# Tuning a minibinder against a CRP-like regulator

The starting design is a 76-residue helical minibinder laid against a bacterial CRP-like cAMP-activated global transcriptional regulator. All structures and outcomes here come from a prediction model rather than from measurement, and real binding may differ.

Target sequence: MQGGLDILTRMDTLRKVAFFSTLGEPMLRDLAEACRPKHYRKGEILFLEGEPCPGLFIVHSGAVKIFKTSPGGREQVLTVESAGRPIAELAVLDEGPYPASAMAVEDTTVLLIPKGDFHRLCRQHPEIAFGIIRSLAGRFRRLVGLIEALAFLEVGQRLARWLLEKALREGRPTARGLEFSLDLTHQELAAQIGTVRELVSRTLSRFQQQGLLAVENRAIVILDLERLKQEAEGA

Starting binder sequence: MSFLLERLKGMSGRQLRRFARRLLRYFGGNDQFRYLVEYLQDVLDNTDDDDELIDAIIIFMFIAVDQEEANERRRR

Computed backbone of the complex, before any changes:
């Protein structure tokens, strides 16, 4: 217990936090001096969903379950956070209520930086605020990347359906499979299925690499009709 | 995230459920995300309230992105 309270130990934990990771030692020491260590036994509640945020929590040791309670009283675990992880950091930034509850799942020590001290330290040391901005920008870029990845999966289904319908309507049997003319550019095809040219091109390349079709000149040969049907259904 | 919320609120209930199922497929093979997958699946299976589903999708995406960021940092 007492070993987790000295300044150097607090600084080591704070250094693990993404948005503090580039701060110099004087700023980490100021943050560490503002920290209040808090101890929780297994099963103790740190905070409940909807409560006002007292400050920034950082796990020093142990583990904290983040969860919501359904209207029927069921616990819905979202994640479990461990040493070096902040908890509910967005609530301290936007001054909103906690969006989920937190409970210790083992003997746990956290560092609490009270909200007022955190805001004061950000004003005194703009580098703290810039570290946070940089971290949030990184998360935003990852979120955009996720949205794009999900759009790519949907594009695959839409393109597979379009190809399947075209092959069944206009396809001519050949030794390798159904062949039809592609009388659209990739940009025109993208417009028909509600996407961009680049995603159509990448998806056709993926289908070709997987052996579902061959693209030759201005023709497409469906090599594996059954697997194309599976792509169209999202299986 | 006003942009994401507005986009989700513009979806029909059917579109929202399709989007949720895509998230489940995208993350469902990775045990790291088992709690999130179970959470979103439970909401999807048990709600008729589109706003509840929107909230769950937003929570899911933010935590998944945060966990991916944490994994990259541990590998450094």
């Amino acid at each position: 217990m007492q070993g987790g309270l000295d300044i150097l130990t607090r600084m080591d934990t704070l250094r693990k936090v993404a948005f503090f990771s580039t701060l110099g030692e004087p700023m980490l020491r100021d943050l560490a001096e503002a920290c209040r260590p808090k101890h929780y036994r297994k099963g103790e509640i740190l905070f409940l969903e909807g409560e006002p945020c007292p400050g920034l929590f950082i796990v020093h040791s142990g583990a904290v379950k983040i969860f919501k309670t359904s209207p029927g009283g069921r616990e819905q675990v979202l994640t479990v956070e461990s040493a070096g992880r902040p908890i509910a950091e967005l609530a301290v930034l936007d001054e909103g209520p906690y969006p989920a509850s937190a409970m210790a799942v083992e003997d746990t020590t956290v560092l609490l930086i009270p909200k007022g001290d955190f805001h004061r330290l950000c004003r005194q040391h703009p580098e703290i605020a810039f570290g946070i901005i940089r971290s949030l920008a990184g998360r935003f870029r990852r979120l955009v990347g996720l949205i794009e990845a999900l759009a790519f999966l949907e594009v695959g289904q839409r393109l597979a359906r379009w190809l399947l319908e075209k092959a069944l309507r206009e396809g001519r049997p050949t030794a390798r499979g159904l062949e039809f003319s592609l009388d659209l550019t990739h940009q025109e095809l993208a417009a028909q299925i509600g996407t961009v040219r680049e995603l159509v091109s990448r998806t056709l390349s993926r289908f070709q690499q997987q052996g579902l079709l061959a693209v030759e000149n201005r023709a497409i040969v469906i090599l594996d009709l059954e697997r194309l049907k599976q792509e169209a259904e999202g299986a | 995230m006003s942009f994401l919320l507005e986009r989700l609120k513009g979806m029909s209930g059917r579109q929202l459920r399709r989007f949720a199922r895509r998230l489940l497929r995208y993350f469902g093979g990775n045990d790291q995300f088992r709690y999130l997958v179970e959470y979103l699946q439970d909401v999807l299976d048990n709600t008729d309230d589109d706003d509840e589903l929107i909230d769950a999708i937003i929570i899911f995406m933010f935590i998944a992105v945060d966990q991916e960021e944490a994994n990259e940092r541990r590998r450094r």

The binder's helix 2 covers a hydrophobic helical face of the target around Leu146 and Leu150. Helix 3 lies across the target's strands near Gln76 and Leu78. Helix 4 touches both surfaces and reaches the target's Arg85, Arg139 and Arg142. Every mutation is in the binder, and each mutant is compared with its parent, the best design so far.

## Helix 3 and the target's strands

Does Y39K leave binding intact?

No, it is predicted to impair binding severely. In the parent, Tyr39 of helix 3 rests against the target's Lys68, Gln76 and Leu78. The mutant cannot be placed reliably, so its contacts are unknown. Plausibly, lysine fails to replace the broad ring and brings a positive charge toward Lys68. The parent stays.

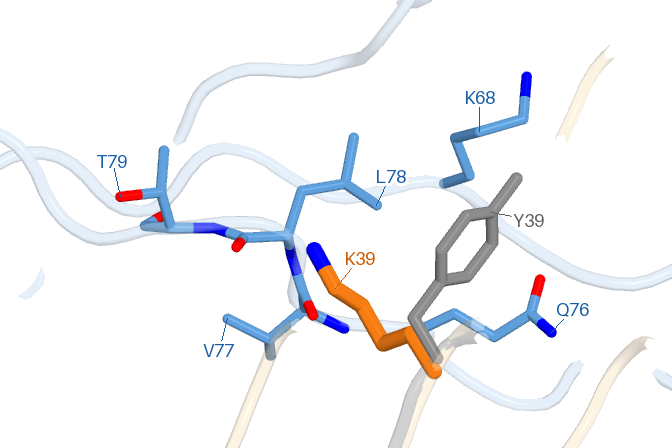
Y39K laid onto the parent's pose near the target's Lys68, Gln76 and Leu78, with the old side chain gray, the new one orange and target residues blue. Dashes in these pictures mark polar contacts in a single prediction; only those that persist from model to model count as bonds in the text.

If I introduce R7Y + R18N + Y35L, does binding go down?

No, predicted binding goes up. In helix 1, Arg7 only grazes the target's Ile147, while tyrosine settles against it, a better match for a nonpolar surface. Position 18 in helix 2 makes no lasting contact before or after. In helix 3, Leu35 keeps the target's Val77 and exchanges Val80 for Thr79. No single mutation can be credited, and all three carry forward.

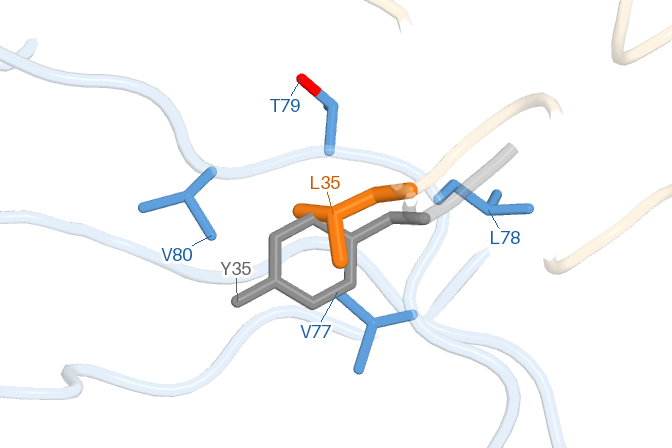
Y35L beside the target's Val77, Thr79 and Val80.

## The outer helices

Would F3Y help or hurt the interaction?

It is expected to hurt. Phe3 in helix 1 leans on the target's Phe140 and Ile147, whereas tyrosine holds no stable contact. The added hydroxyl may be unwelcome on this greasy patch, since burying it without a partner is costly. Phe3 is kept.

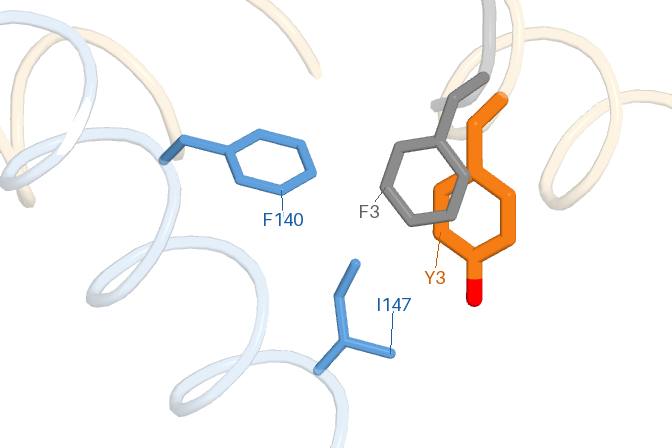
F3Y with the target's Phe140 and Ile147.

Which binds more strongly, L36I + A70V or the parent?

The parent, according to the model. Both mutations firm up marginal contacts: Ile36 in helix 3 with the target's Leu78, and Val70 in helix 4 with its Arg85. The contacts therefore do not explain the loss. Both new residues are beta-branched, which can suit a helix poorly, and neither is kept.

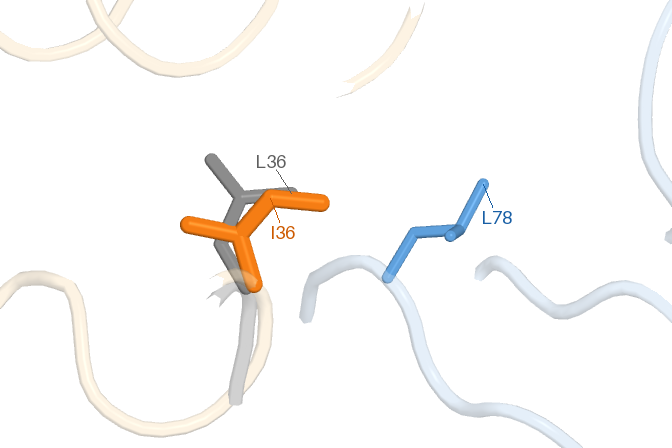
L36I next to the target's Leu78.

Does A70E leave binding intact?

Yes, and predicted binding improves. Ala70 in helix 4 scarcely reaches the target's Arg85, but glutamate lies along it and forms a salt bridge. The binder's neighboring Glu69 also shifts from the target's Ser135 and Arg139 to Arg142. Complementing an exposed positive charge is the likely benefit, and this mutant becomes the parent.

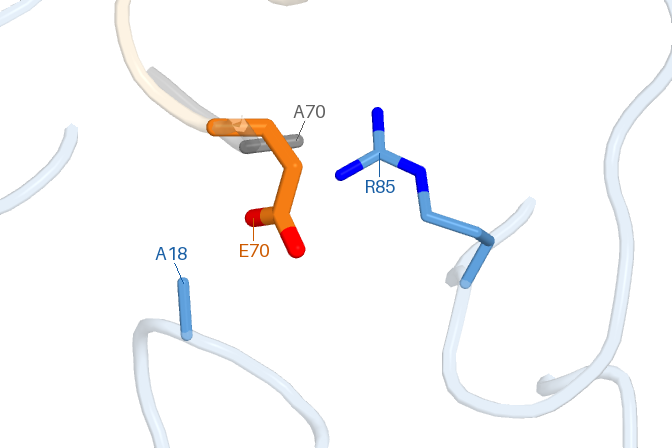
A70E with the target's Arg85 and Ala18.

## The target's helical face

If I introduce L23M + Y26I, does binding go down?

Yes, it drops sharply in the prediction. In helix 2, Leu23 touches the target's Leu146 and Leu150, while methionine retains only Leu150. Tyr26 spans the target's Leu146, Ala149 and Leu150, while isoleucine meets Leu150 and Leu153. Both positions thus let go of Leu146, a plausible cause that cannot be pinned on either alone. The parent stands.

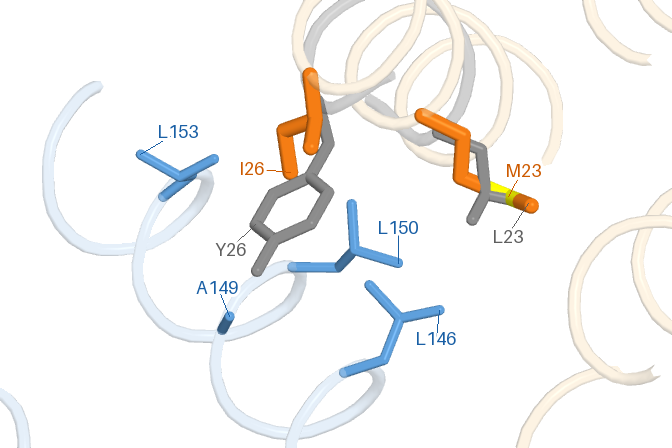
L23M + Y26I over the target's Leu146, Ala149, Leu150 and Leu153.

Would L4V + E70M + E72I help or hurt?

The model says it would hurt badly. Position 4 in helix 1 moves from the target's Leu143 to Ile147. In helix 4, Met70 still touches the target's Arg85 but cannot form the salt bridge, and Ile72 loses the contact Glu72 has with its Arg142. Removing acidic groups beside these arginines probably contributes. All three mutations are discarded.

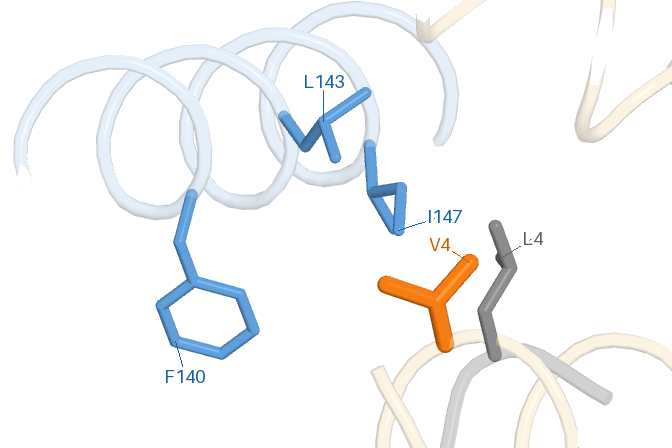
L4V near the target's Phe140, Leu143 and Ile147.

How does L4V alone rank against the parent?

The parent is predicted to bind more strongly. Valine keeps the target's Leu143 and adds Ile147, so the contacts offer no clear reason, though a shorter side chain may fill the space less well. The loss is smaller than in the triple mutant, suggesting that E70M, E72I or both add to the damage there. Leu4 remains.

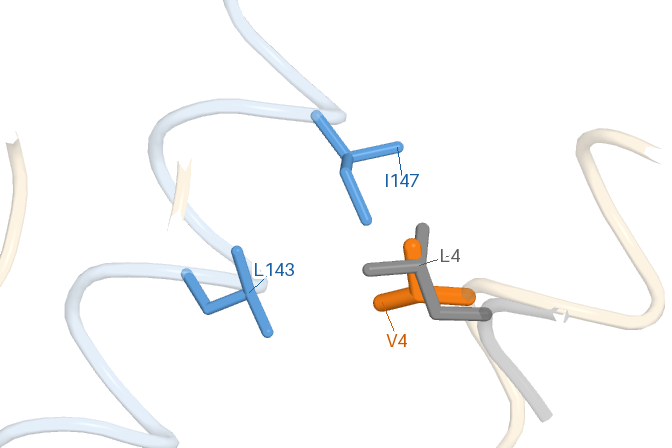
L4V with the target's Leu143 and Ile147.

## Helices 4 and 2 at the center of the site

Does I63K + V65T leave binding intact?

No, computed binding weakens. In helix 4, Ile63 sits on the target's Leu78, whereas lysine merely brushes Thr79, Glu81 and Tyr98. Val65 nestles among the target's Arg139, Arg142 and Leu143, and threonine keeps only Arg142. Each mutation makes a nonpolar contact polar, which may explain their joint cost. Neither carries forward.

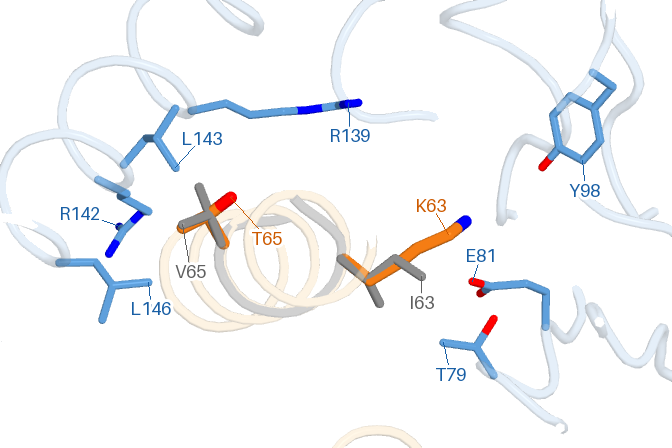
I63K + V65T among the target's Thr79, Glu81, Tyr98, Arg139, Arg142 and Leu143.

If I introduce Y26W + F62R + D66E, does binding go down?

Yes, it is expected to drop. In helix 2, Trp26 keeps the target's Leu146 and Ala149 but trades Leu150 for Leu153. In helix 4, Phe62 has no persistent contact in this parent, and arginine only skims the target's Leu90. Glu66 keeps the salt bridge that aspartate makes to the target's Arg139 but loses the one to Arg85. Any of these changes could matter, and the parent is retained.

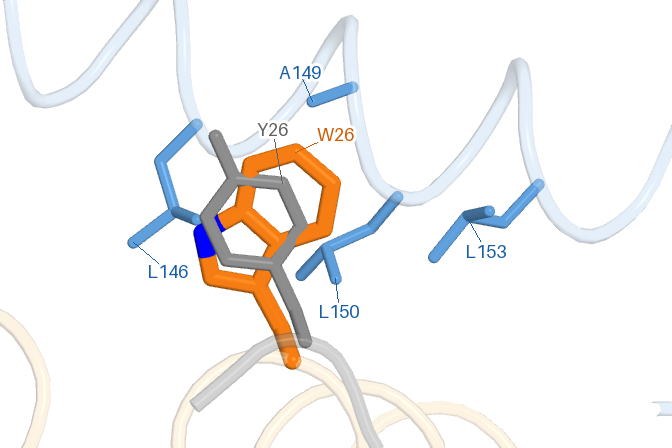
Y26W against the target's Leu146, Ala149, Leu150 and Leu153.

Would R22S + Y26T help or hurt?

It hurts, in the prediction. In helix 2, Arg22 lies along the target's Leu153 and forms a salt bridge with Glu154, while serine just grazes Leu150. Thr26 has only faint contact with the target's Leu150 and Leu153, in place of tyrosine's broad coverage. These short side chains seem unable to reach the surface properly, and both are dropped.

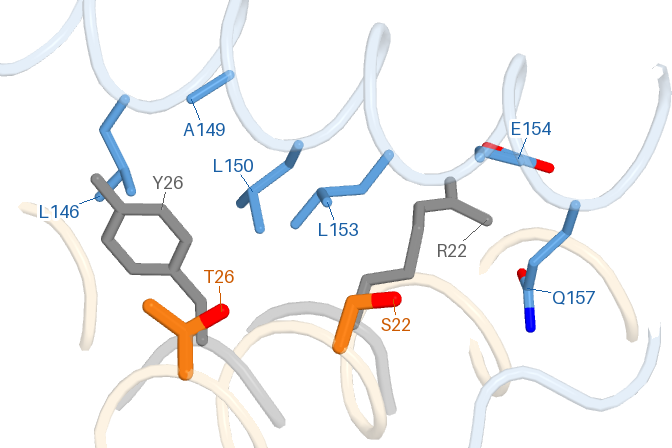
R22S + Y26T facing the target's Leu146, Leu150, Leu153 and Glu154.

## The strands and the target's long helix

Which binds more strongly, Y39L or the parent?

The parent, by a wide predicted margin. Tyr39 in helix 3 covers the target's Gln76 and Leu78, and with leucine the model again finds no dependable placement. Since leucine is uncharged, charge cannot explain both results at this position. Tyrosine's size, flat ring or hydroxyl seems to be needed, and it stays.

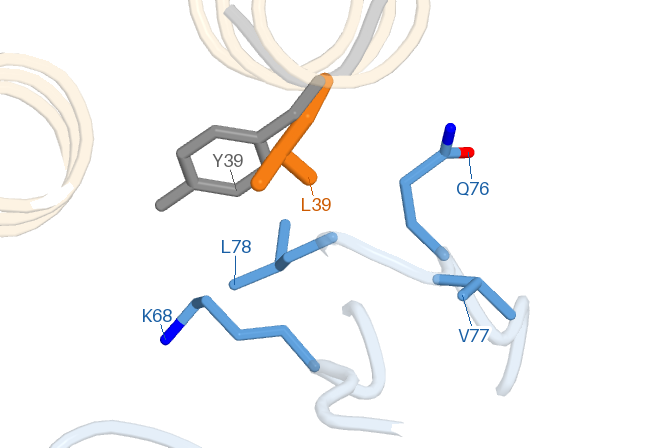
Y39L by the target's Lys68, Gln76 and Leu78.

Does R25L + E69Q leave binding intact?

Yes, and the model expects it to improve. In helix 2, Arg25 pairs with the target's Glu231 and touches Gly234, while leucine instead rests on Leu153, extending the hydrophobic contact. In helix 4, Gln69 gives up glutamate's salt bridge to the target's Arg142 but still touches it, and hydrogen-bonds to Arg139 and the backbone of Ser135. The binder's Arg22 also gains the target's Gln157. Good packing and hydrogen bonds can apparently outweigh lost salt bridges. The two mutations share the credit and form the new parent.

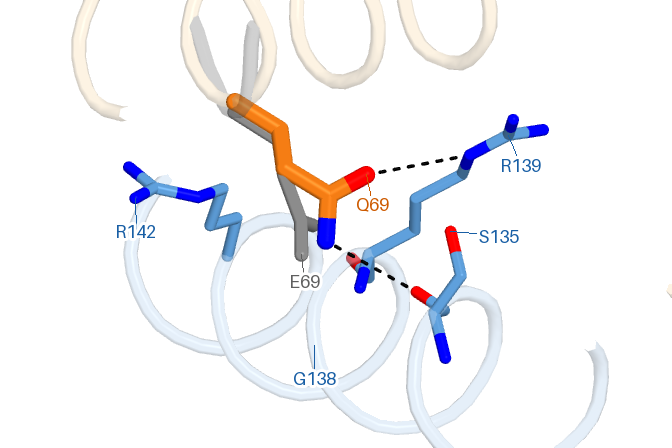
E69Q with the target's Ser135, Gly138, Arg139 and Arg142.

If I introduce N18R, does binding go down?

Yes, predicted binding falls. Asn18 in helix 2 hardly touches the target's Gly234. Restoring the original arginine puts a positive charge near the target's Arg158, and the binder's Arg22 loses Gln157. Repulsion is a reasonable explanation in this parent, so asparagine is kept.

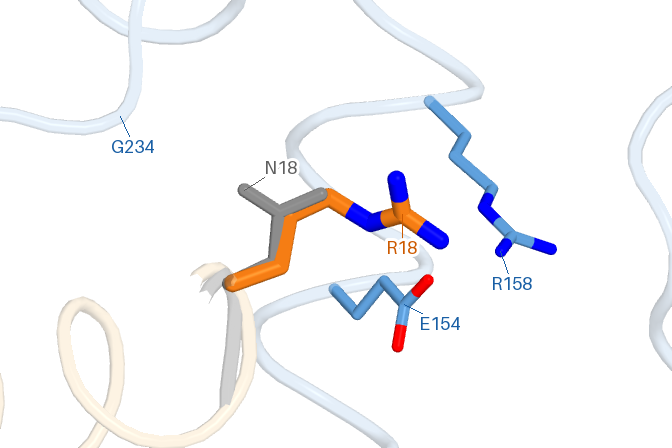
N18R near the target's Glu154, Arg158 and Gly234.

Would D66E help or hurt?

Neither, really, as predicted binding is about the same. Asp66 in helix 4 forms salt bridges to the target's Arg85 and Arg139 but sits near its Glu81 and Glu89. Glutamate loses the Arg139 bridge and also moves clear of Glu89, effects that may cancel. This hints that Y26W or F62R matters more in the earlier triple mutant, although the parent there differs. Asp66 stays.

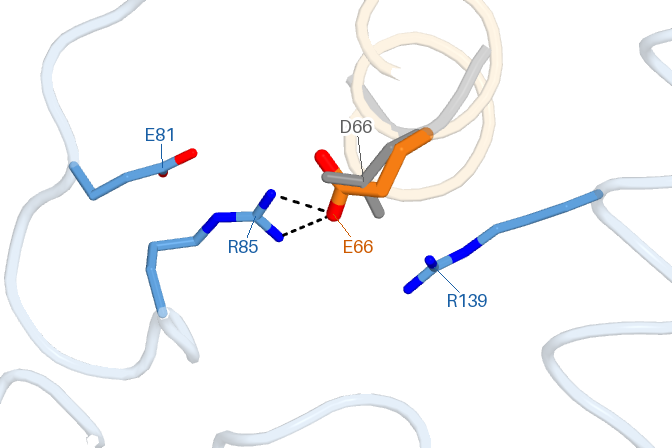
D66E among the target's Glu81, Arg85 and Arg139.

How does F27S rank against the parent?

The parent appears stronger in the model. Phe27 in helix 2 presses on the target's Leu146, while serine makes no lasting contact. The binder's Tyr7 and Val65 also lose the target's Ile147 and Arg139, respectively. Removing the ring probably leaves a gap in the hydrophobic packing, and Phe27 is retained.

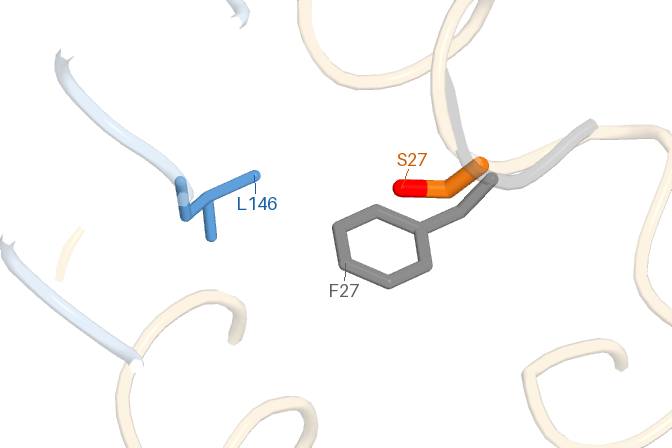
F27S opposite the target's Leu146.

## What this target wants from a binder

The best design carries R7Y + R18N + R25L + Y35L + E69Q + A70E. It is predicted to bind far better than the starting design, with a confidently modelled interface.

Final binder sequence: MSFLLEYLKGMSGRQLRNFARRLLLYFGGNDQFRLLVEYLQDVLDNTDDDDELIDAIIIFMFIAVDQEQENERRRR

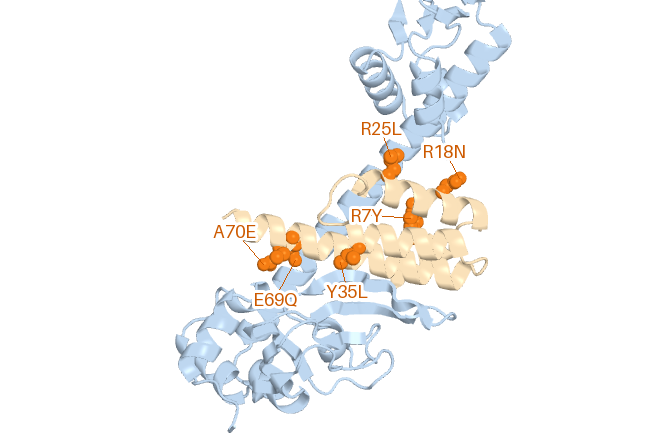
The final complex, with the target pale blue, the binder pale orange and the side chains that differ from the start shown as orange spheres.

The predictions favor broad hydrophobic coverage of the target's helical face from Phe140 to Leu153, especially Leu146. Single mutants support the binder's Phe3, Leu4 and Phe27. Combined mutants suggest keeping Tyr7, Leu23, Leu25, Tyr26 and Val65. On the strands, they favor the binder's Tyr39 over the target's Gln76 and Leu78, with nonpolar Leu35, Leu36 and Ile63 nearby.

Around these patches, the predictions favor matched polar partners: the binder's Glu70 for the target's Arg85, Glu72 for Arg142, Arg22 for Glu154, and Gln69 for Ser135 and Arg139. Either acidic residue serves at binder position 66. They disfavor replacing Tyr39 with lysine or leucine, shrinking the hydrophobic contacts or making them polar, stripping the acidic residues at 70 and 72, and placing a positive charge near the target's Arg158.